# Fitting a nanobody to a SUKH-3 immunity protein

The target, a SUKH-3 immunity protein from an Actinomycetes toxin-antitoxin system (possibly a single domain): MTVAITPRPLNSRERGVLQLVLSQEFPGAAELLAQIDLVEVYAQWGPESASVDVRVREGAPPSVVSGLVPVRSIVVDEAGSLFGEILLWVADGYLAAIEFAWYGDEPPRTLPEARMISTEVQADQ

The starting nanobody: QGQLVESGGGLVQPGGSLRLSCADAGSTFGLYYAGWYRQAPGKERELVARIVGYVLTNYADFVKGRFTISRDNAKSTLYLQMNSLKPEDTAMYYCAKEIRSPSGDESDYWGQGTRVTVSA

Co-folded model of the target and the binder:
């Protein structure tokens, strides 16, 4: 259930997550990283959801990434237990969504701090 | 095209095991958003298990640790290992995948199903 919002730039939490994940070494990462300053958030995946749809304003080169960014980005709680996962989606070479998948009963209202995210680049693309 | 083909169903005695497979022949995205559903006669289709992304899995309460979903991205194949089968598990089992669109459209692709029958 997508909820349209007044388009806005990335907030600080969204930017931190994108910078962490997109600074990893994989084909197409540099192009996606360069898109961050041109991103607008225009919809949420539900009321108060931390998962959002984004679009990239004109002027950035596209990435070779198609679909899911190949970085396993697991979110752990303070005890080190798996709490969720960050999924970055790409359409036609441009950042398209930030998804926070979670195990709890209520959807997260904010993305996690970058320190709570463990990243591992996946070998197959 | 997103063509999903299930296999591995059959007739099994209570307490037995089956391994279902779902091959994804037509997608460049693989099975990152994929799951198993079942439908028994006279009942609505219900979630059995699903995978989101690389690690996050969800199981229906009735699974109670008996089934395990997994995938092999190199083979574009989703699996469901079913142990300790009960007569109540008798159903058509379907795999499905979801492709999310950034514009809000979701596309669900379904296989034709594989039948599991648990009886003496």
């Amino acid at each position: 259930m997508t909820v349209a919002i007044t388009p806005r730039p990335l907030n600080s939490r969204e930017r931190g997550v994108l910078q962490l994940v997109l600074s990893q070494e994989f084909p197409g990462a540099a192009e996606l990283l360069a898109q961050i300053d041109l991103v607008e958030v225009y919809a949420q995946w539900g009321p108060e959801s931390a998962s959002v749809d984004v679009r990239v304003r004109e002027g950035a080169p596209p990435s070779v990434v198609s679909g899911l960014v190949p970085v396993r980005s697991i979110v752990v709680d303070e005890a080190g237990s798996l709490f969720g996962e960050i999924l970055l989606w790409v359409a036609d070479g441009y950042l398209a969504a930030i998804e926070f998948a979670w195990y709890g009963d209520e959807p997260p209202r904010t993305l996690p701090e970058a320190r709570m995210i463990s990243t591992e680049v996946q070998a197959d693309q | 095209q997103g063509q999903l083909v299930e296999s591995g169903g059959g007739l099994v005695q209570p307490g037995g095991s089956l391994r279902l497979s779902c091959a994804d022949a037509g997608s460049t995205f693989g099975l990152y958003y994929a799951g198993w559903y079942r439908q028994a006669p006279g009942k609505e289709r219900e979630l059995v298990a699903r995978i989101v992304g690389y690690v996050l899995t969800n199981y229906a309460d009735f699974v109670k640790g008996r089934f395990t979903i997994s995938r092999d991205n190199a083979k574009s194949t989703l699996y469901l290992q079913m142990n300790s089968l009960k007569p109540e598990d008798t159903a058509m089992y379907y795999c499905a995948k979801e492709i999310r669109s950034p514009s809000g459209d979701e596309s669900d692709y379904w296989g034709q199903g594989t039948r599991v029958t648990v009886s003496a």

The site spans several target strands and neighboring loops. The nanobody's CDR1 lies against target S66, G67, L68 and E99, its CDR2 backbone hydrogen-bonds to target E85, and CDR3 reaches target Y42, W45, A91 and A96. Numbering is sequential along each chain, with no antibody scheme.

All structures here are computed, and each statement about binding is a prediction from a modeled interface, not a measurement. Every candidate mutates the incumbent, the best nanobody so far.

## The starting contacts of CDR2 and CDR3

What do R100->K and S103->E do, given that R100 rests on target W45 and S103 grazes target Y42? Predicted binding is reduced. The candidate has no reliable pose, so contacts cannot explain the loss.

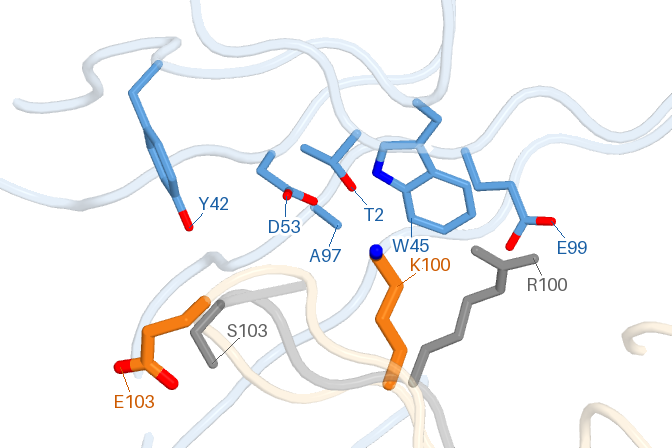
R100->K and S103->E near target Y42 and W45, with old side chains gray, new ones orange and target residues blue. Only one of the repeated predictions is pictured each time, with dashes for its possible hydrogen bonds; a bond that most other predictions lack is treated as absent in the text.

How do V52->I and L56->V fare? V52 lightly touches target E85, L87, E99 and A101, while L56 lies against target A101, W102 and Y103. Predicted binding is essentially unchanged, and the incumbent stays. I52 makes the same light contacts, and V56 meets target G84, A101 and Y103 while keeping the backbone bond to E85. Similar aliphatic side chains seem tolerated here.

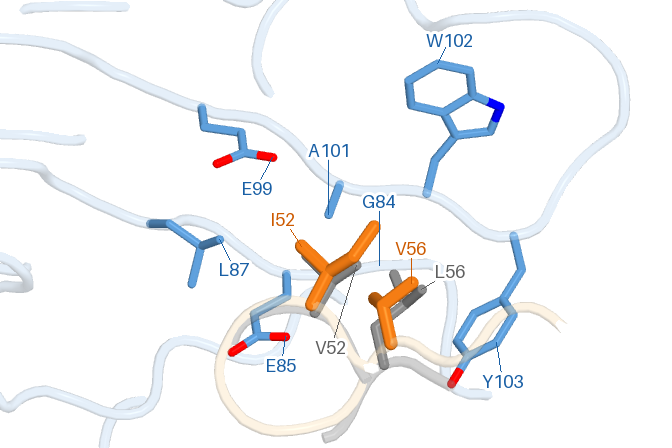
V52->I and L56->V beside target E85, L87, A101 and Y103.

What follows from Y33->D, L56->Y and R100->S? Y33 hydrogen-bonds to target E99, L56 covers target A101 to Y103, and R100 meets target W45. This candidate is expected to be a weaker binder. Its placement is uncertain, though an aspartate could repel target E99.

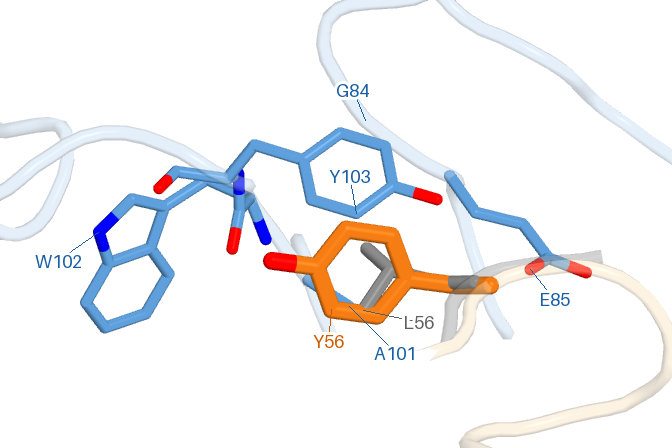
L56->Y, laid onto the incumbent's pose, near target A101, W102 and Y103.

What about G53->Y, L56->M and R100->L? G53 skims target E85 and L87, and the other two still contact target A101 to Y103 and W45. Predicted binding is weaker, with no dependable pose. There may be too little room for a ring in place of glycine.

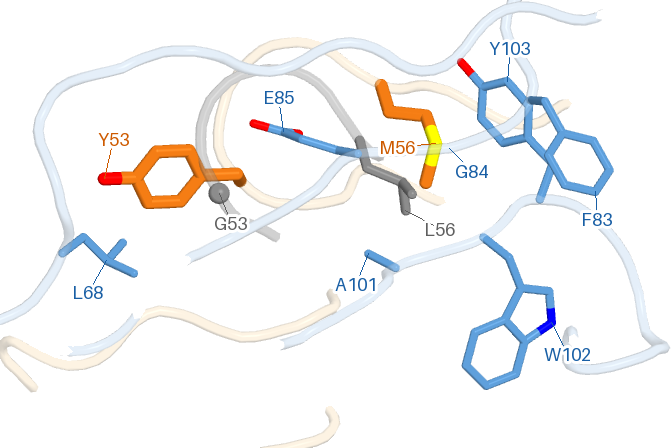
G53->Y and L56->M near target L68, E85 and W102.

## CDR1 and the aromatic contacts

How does the nanobody respond to F29->G, Y54->Q and T57->S? F29 lies on target S66 and G67, Y54 sits against target L68, R72 and Q122, and T57 brushes target Y103. Predicted binding is reduced. No trustworthy pose emerges, but losing two rings plausibly costs packing.

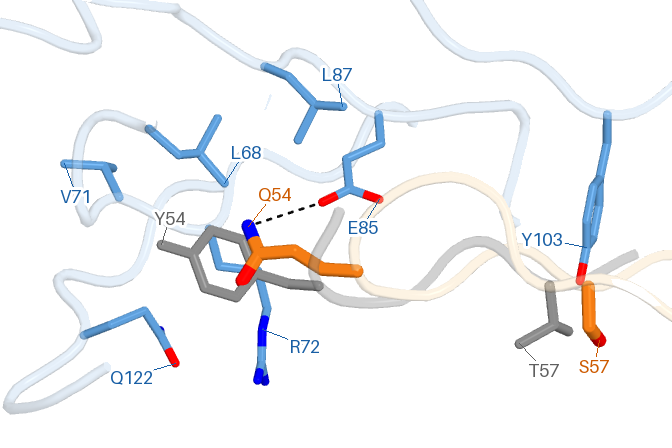
Y54->Q and T57->S with target L68, R72 and Y103.

What happens with Y32->F, Y33->H and S101->F? Y32 touches target L68, Y33 bonds to target E99, and S101 has no steady partner. Predicted binding is improved, and this candidate becomes the incumbent. F32 and H33 keep their partners and, along with binder F29, now reach target W89, while F101 only grazes target D53. Covering that tryptophan may explain the gain, although no mutation is tested alone.

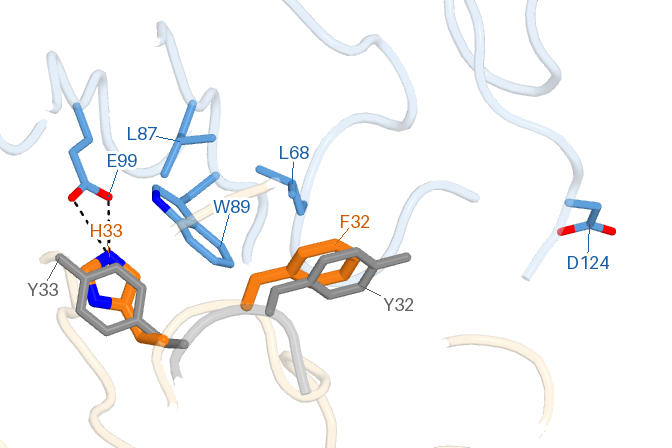
Y32->F and Y33->H near target L68, W89 and E99.

Where do Y54->I and R100->Y lead, when Y54 contacts target L68, R72 and Q122 and R100 contacts target W45? Predicted binding is much weaker. The candidate cannot be placed reliably; isoleucine may lack the reach and flat face of the tyrosine it replaces.

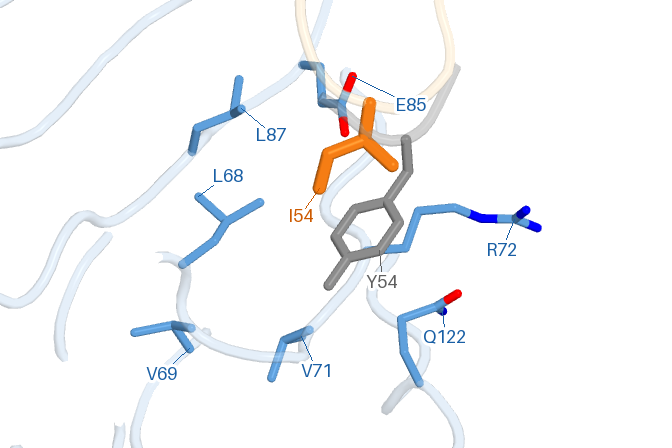
Y54->I among target L68, V71, R72 and Q122.

## CDR2 along the target strands

What comes of T57->I, N58->Y and P102->F? T57 brushes target Y103, N58 has no lasting contact, and P102 touches target A96 while its backbone bonds to target Y42. The candidate is expected to be a stronger binder, and all three mutations carry forward. The I57 backbone bonds to target Y103, and Y58 lies against that residue while bonding to the target W102 backbone. F102 contacts target A91 and A96. The added CDR2 bonds and nonpolar packing probably outweigh the lost bond to target Y42.

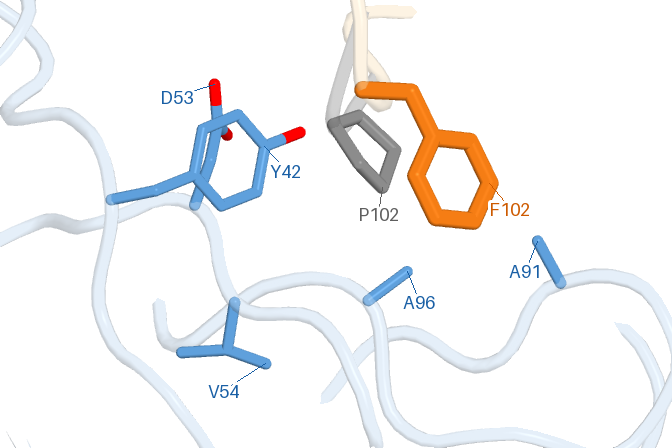
P102->F near target Y42, A91 and A96.

How do L56->W and F102->Y compare with the incumbent? L56 now nestles among target L82, G84, E85 and A101 to Y103, and F102 covers target A91 and A96. Predicted binding is reduced. W56 retains only target Y103, and Y102 leaves the alanines to skim target W45 and W102. Either larger side chain may fit its niche poorly.

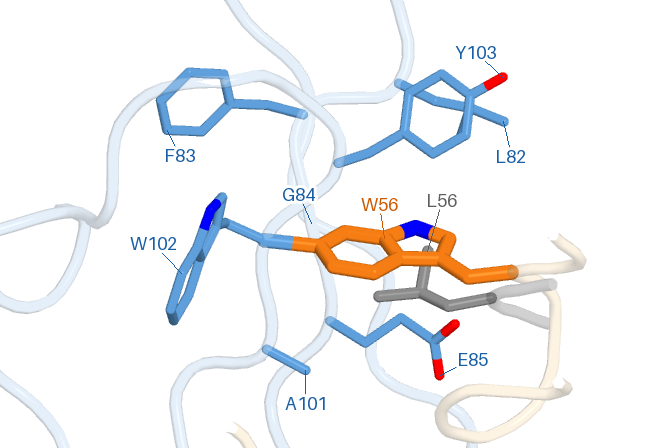
L56->W beside target L82, G84, A101 and Y103.

What is the effect of Y54->T, V55->W and I57->F? Y54 contacts target L68, V71, R72 and Q122, V55 contacts target R72, I74, L82 and E85, and I57 bonds to target Y103. Predicted binding is greatly reduced, and the pose shifts. T54 engages only target E85, W55 loses its backbone bond to that glutamate, and F57 has no steady partner. Redistributing bulk probably unseats CDR2.

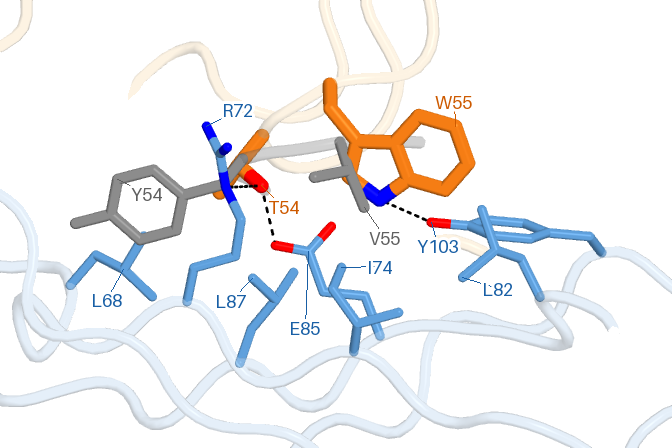
Y54->T and V55->W near target R72, I74 and E85.

What if F29->V and Y58->I replace the rings that meet target G67 and W89, and target W102 and Y103, respectively? Predicted binding is weaker. V29 loses steady contact, and I58 merely brushes target Y103 without bonding to W102. Both side chains may be too short, and isoleucine has no hydroxyl to offer.

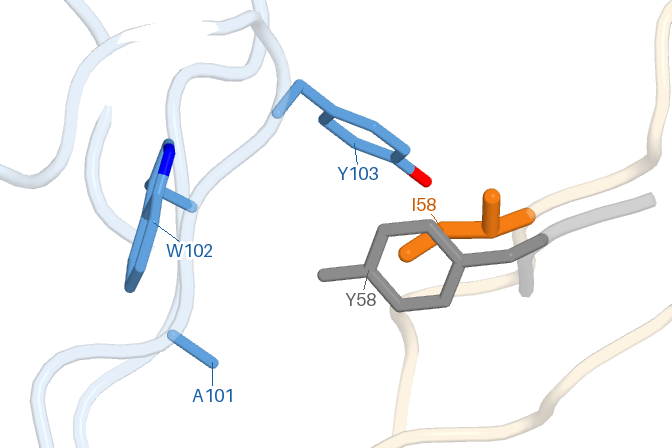
Y58->I beside target W102 and Y103.

How do L56->Y, Y58->V and F102->Y work together? L56 and Y58 share target W102 and Y103, while F102 rests on target A91 and A96. A weaker binder is expected. Y56 keeps only target Y103, V58 disengages, Y102 moves to target M1 and W45, and binder I57 loses its backbone bond. The hold on this target strand appears to loosen.

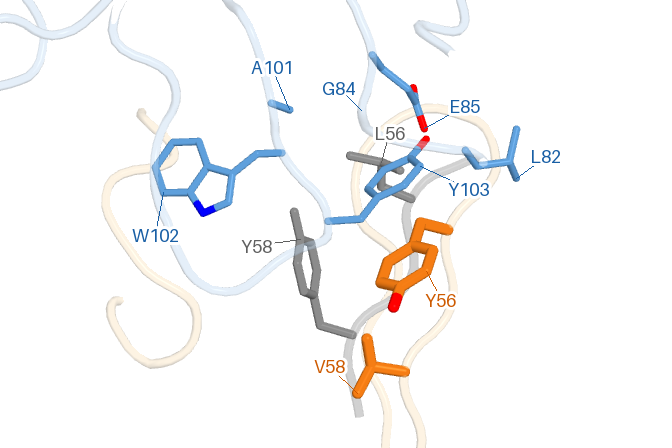
L56->Y and Y58->V near target A101, W102 and Y103.

What do G53->F and V55->K bring, where G53 skims target E85 and L87 and V55 lies against target R72, I74 and L82? Predicted binding is far weaker, with no reliable pose. Crowding at position 53, or a positive charge beside target R72, could be responsible.

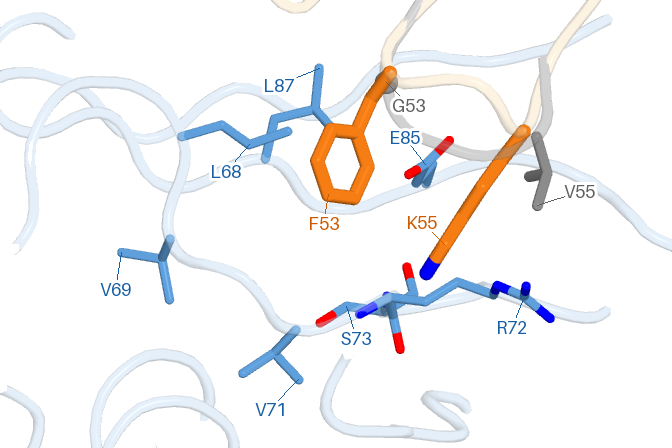
G53->F and V55->K, laid onto the incumbent's pose, near target R72, E85 and L87.

And F32->N, V55->Y and I57->K? F32 touches target L68, V55 occupies its patch by target I74, and the I57 backbone bonds to target Y103. This candidate is expected to be a much weaker binder. Its position is unresolved, so lost nonpolar surface and excess bulk at 55 are only possible reasons.

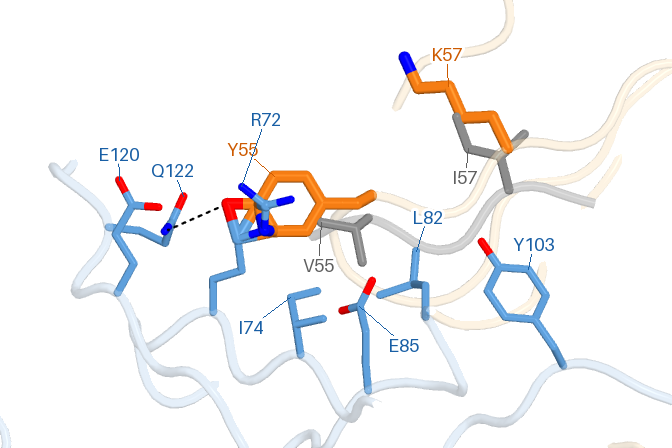
V55->Y and I57->K with target R72, I74, L82 and Y103.

## CDR3 and the surface around target E99

What results from T28->Q, V52->D and F102->E? T28 grazes target S66 and G67, V52 lies near target E85 and E99, and F102 covers target A91 and A96. Predicted binding is reduced. Q28 gains a hydrogen bond to target S66, but D52 only skims target E85 and E102 finds no partner. Carboxylates probably suit neither the acidic surface nor the alanine patch.

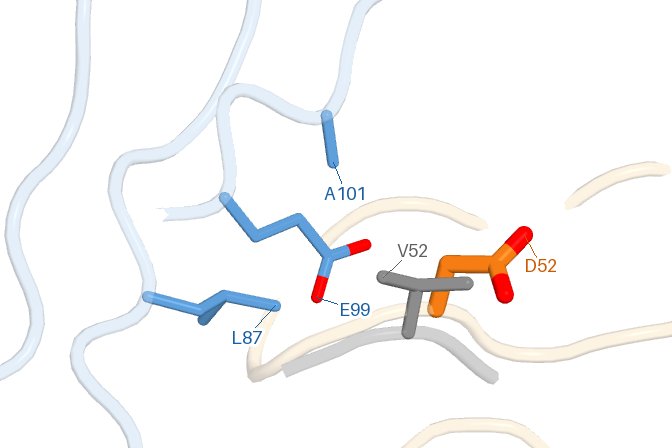
V52->D near target L87, E99 and A101.

Do E98->P and E106->R matter, when neither glutamate steadily touches the target? Predicted binding is stronger, making this candidate the incumbent. R106 lies against target W45 and forms a salt bridge with target E99, while binder S103 and the G104 backbone bond to target D53. A positive charge likely suits this acidic area. P98 makes no steady contact but may shape the loop, so the credit cannot be divided.

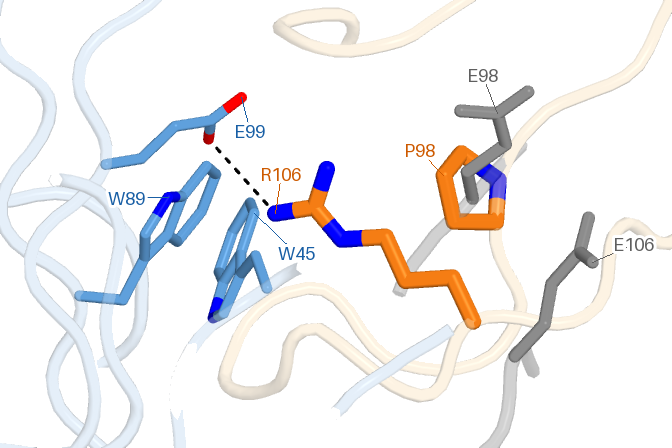
E98->P and E106->R with target W45, W89 and E99.

How do V55->R and F102->M turn out? V55 contacts target R72, I74 and L82, and F102 contacts target A91. Predicted binding is sharply reduced. In a shifted pose, R55 keeps target I74 and the backbone bond to target E85, while M102 loses contact. A long cation may fit poorly beside target R72.

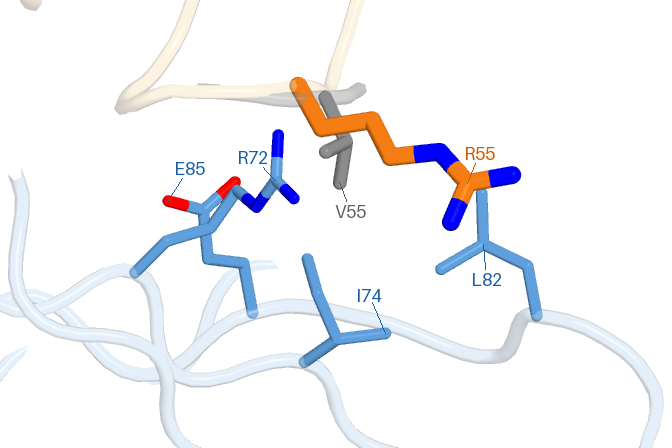
V55->R among target R72, I74, L82 and E85.

What changes with H33->Y, G104->I and D105->T? H33 engages target W89 and E99, the G104 backbone bonds to target D53, and D105 bonds to target T2. Predicted binding is weaker. Y33 only brushes those partners, the bonds from 104 and 105 disappear, and binder R106 loses its salt bridge. These polar contacts may depend on a shared loop arrangement.

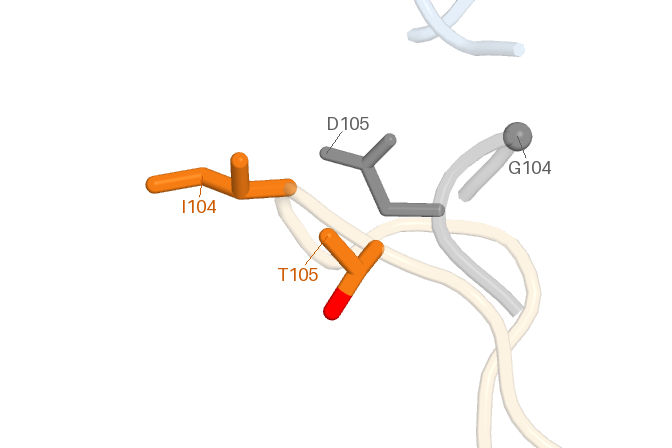
G104->I and D105->T, with the old binder laid onto the new pose.

## The interface as a whole

The best design carries Y32->F, Y33->H, T57->I, N58->Y, E98->P, S101->F, P102->F and E106->R. It is expected to be a much stronger binder than the start, with moderate confidence in its modeled interface.

Its sequence: QGQLVESGGGLVQPGGSLRLSCADAGSTFGLFHAGWYRQAPGKERELVARIVGYVLIYYADFVKGRFTISRDNAKSTLYLQMNSLKPEDTAMYYCAKPIRFFSGDRSDYWGQGTRVTVSA

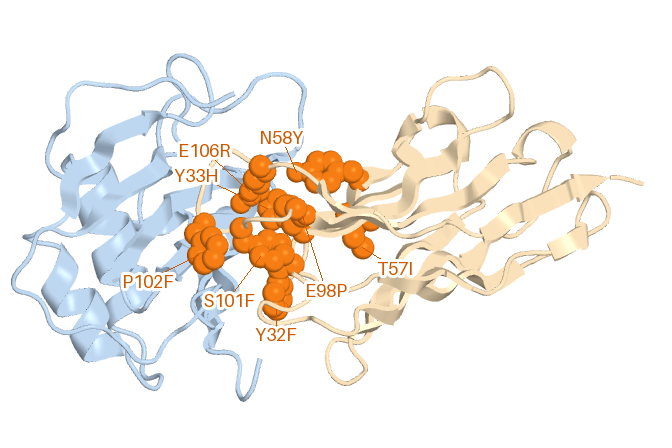
The final complex, with the target pale blue, the binder pale orange and side chains that differ from the start as orange spheres.

The predictions favor a CDR2 whose backbone bonds to target E85 and Y103. Around those bonds, they favor tyrosine at binder position 54 against target L68 and R72, compact valine at 55, leucine or valine at 56, and I57 with Y58 along target W102 and Y103.

In CDR1, they favor phenylalanines at 29 and 32 over the target's S66 to L68 loop, and histidine at 33 against target W89 and E99. In CDR3, they favor phenylalanines at 101 and 102 on target W89 and A91, hydrogen bonds from binder 103 to 105 to target D53 and T2, and arginine at 106 by target W45 and E99.

Because mutations come in groups, the cautions are inferences. Avoid large or positively charged residues at binder position 55, loss of the ring at 54 or 58, aromatic bulk at 53 or 56, and new acidic side chains facing the target's glutamates or its alanine patch.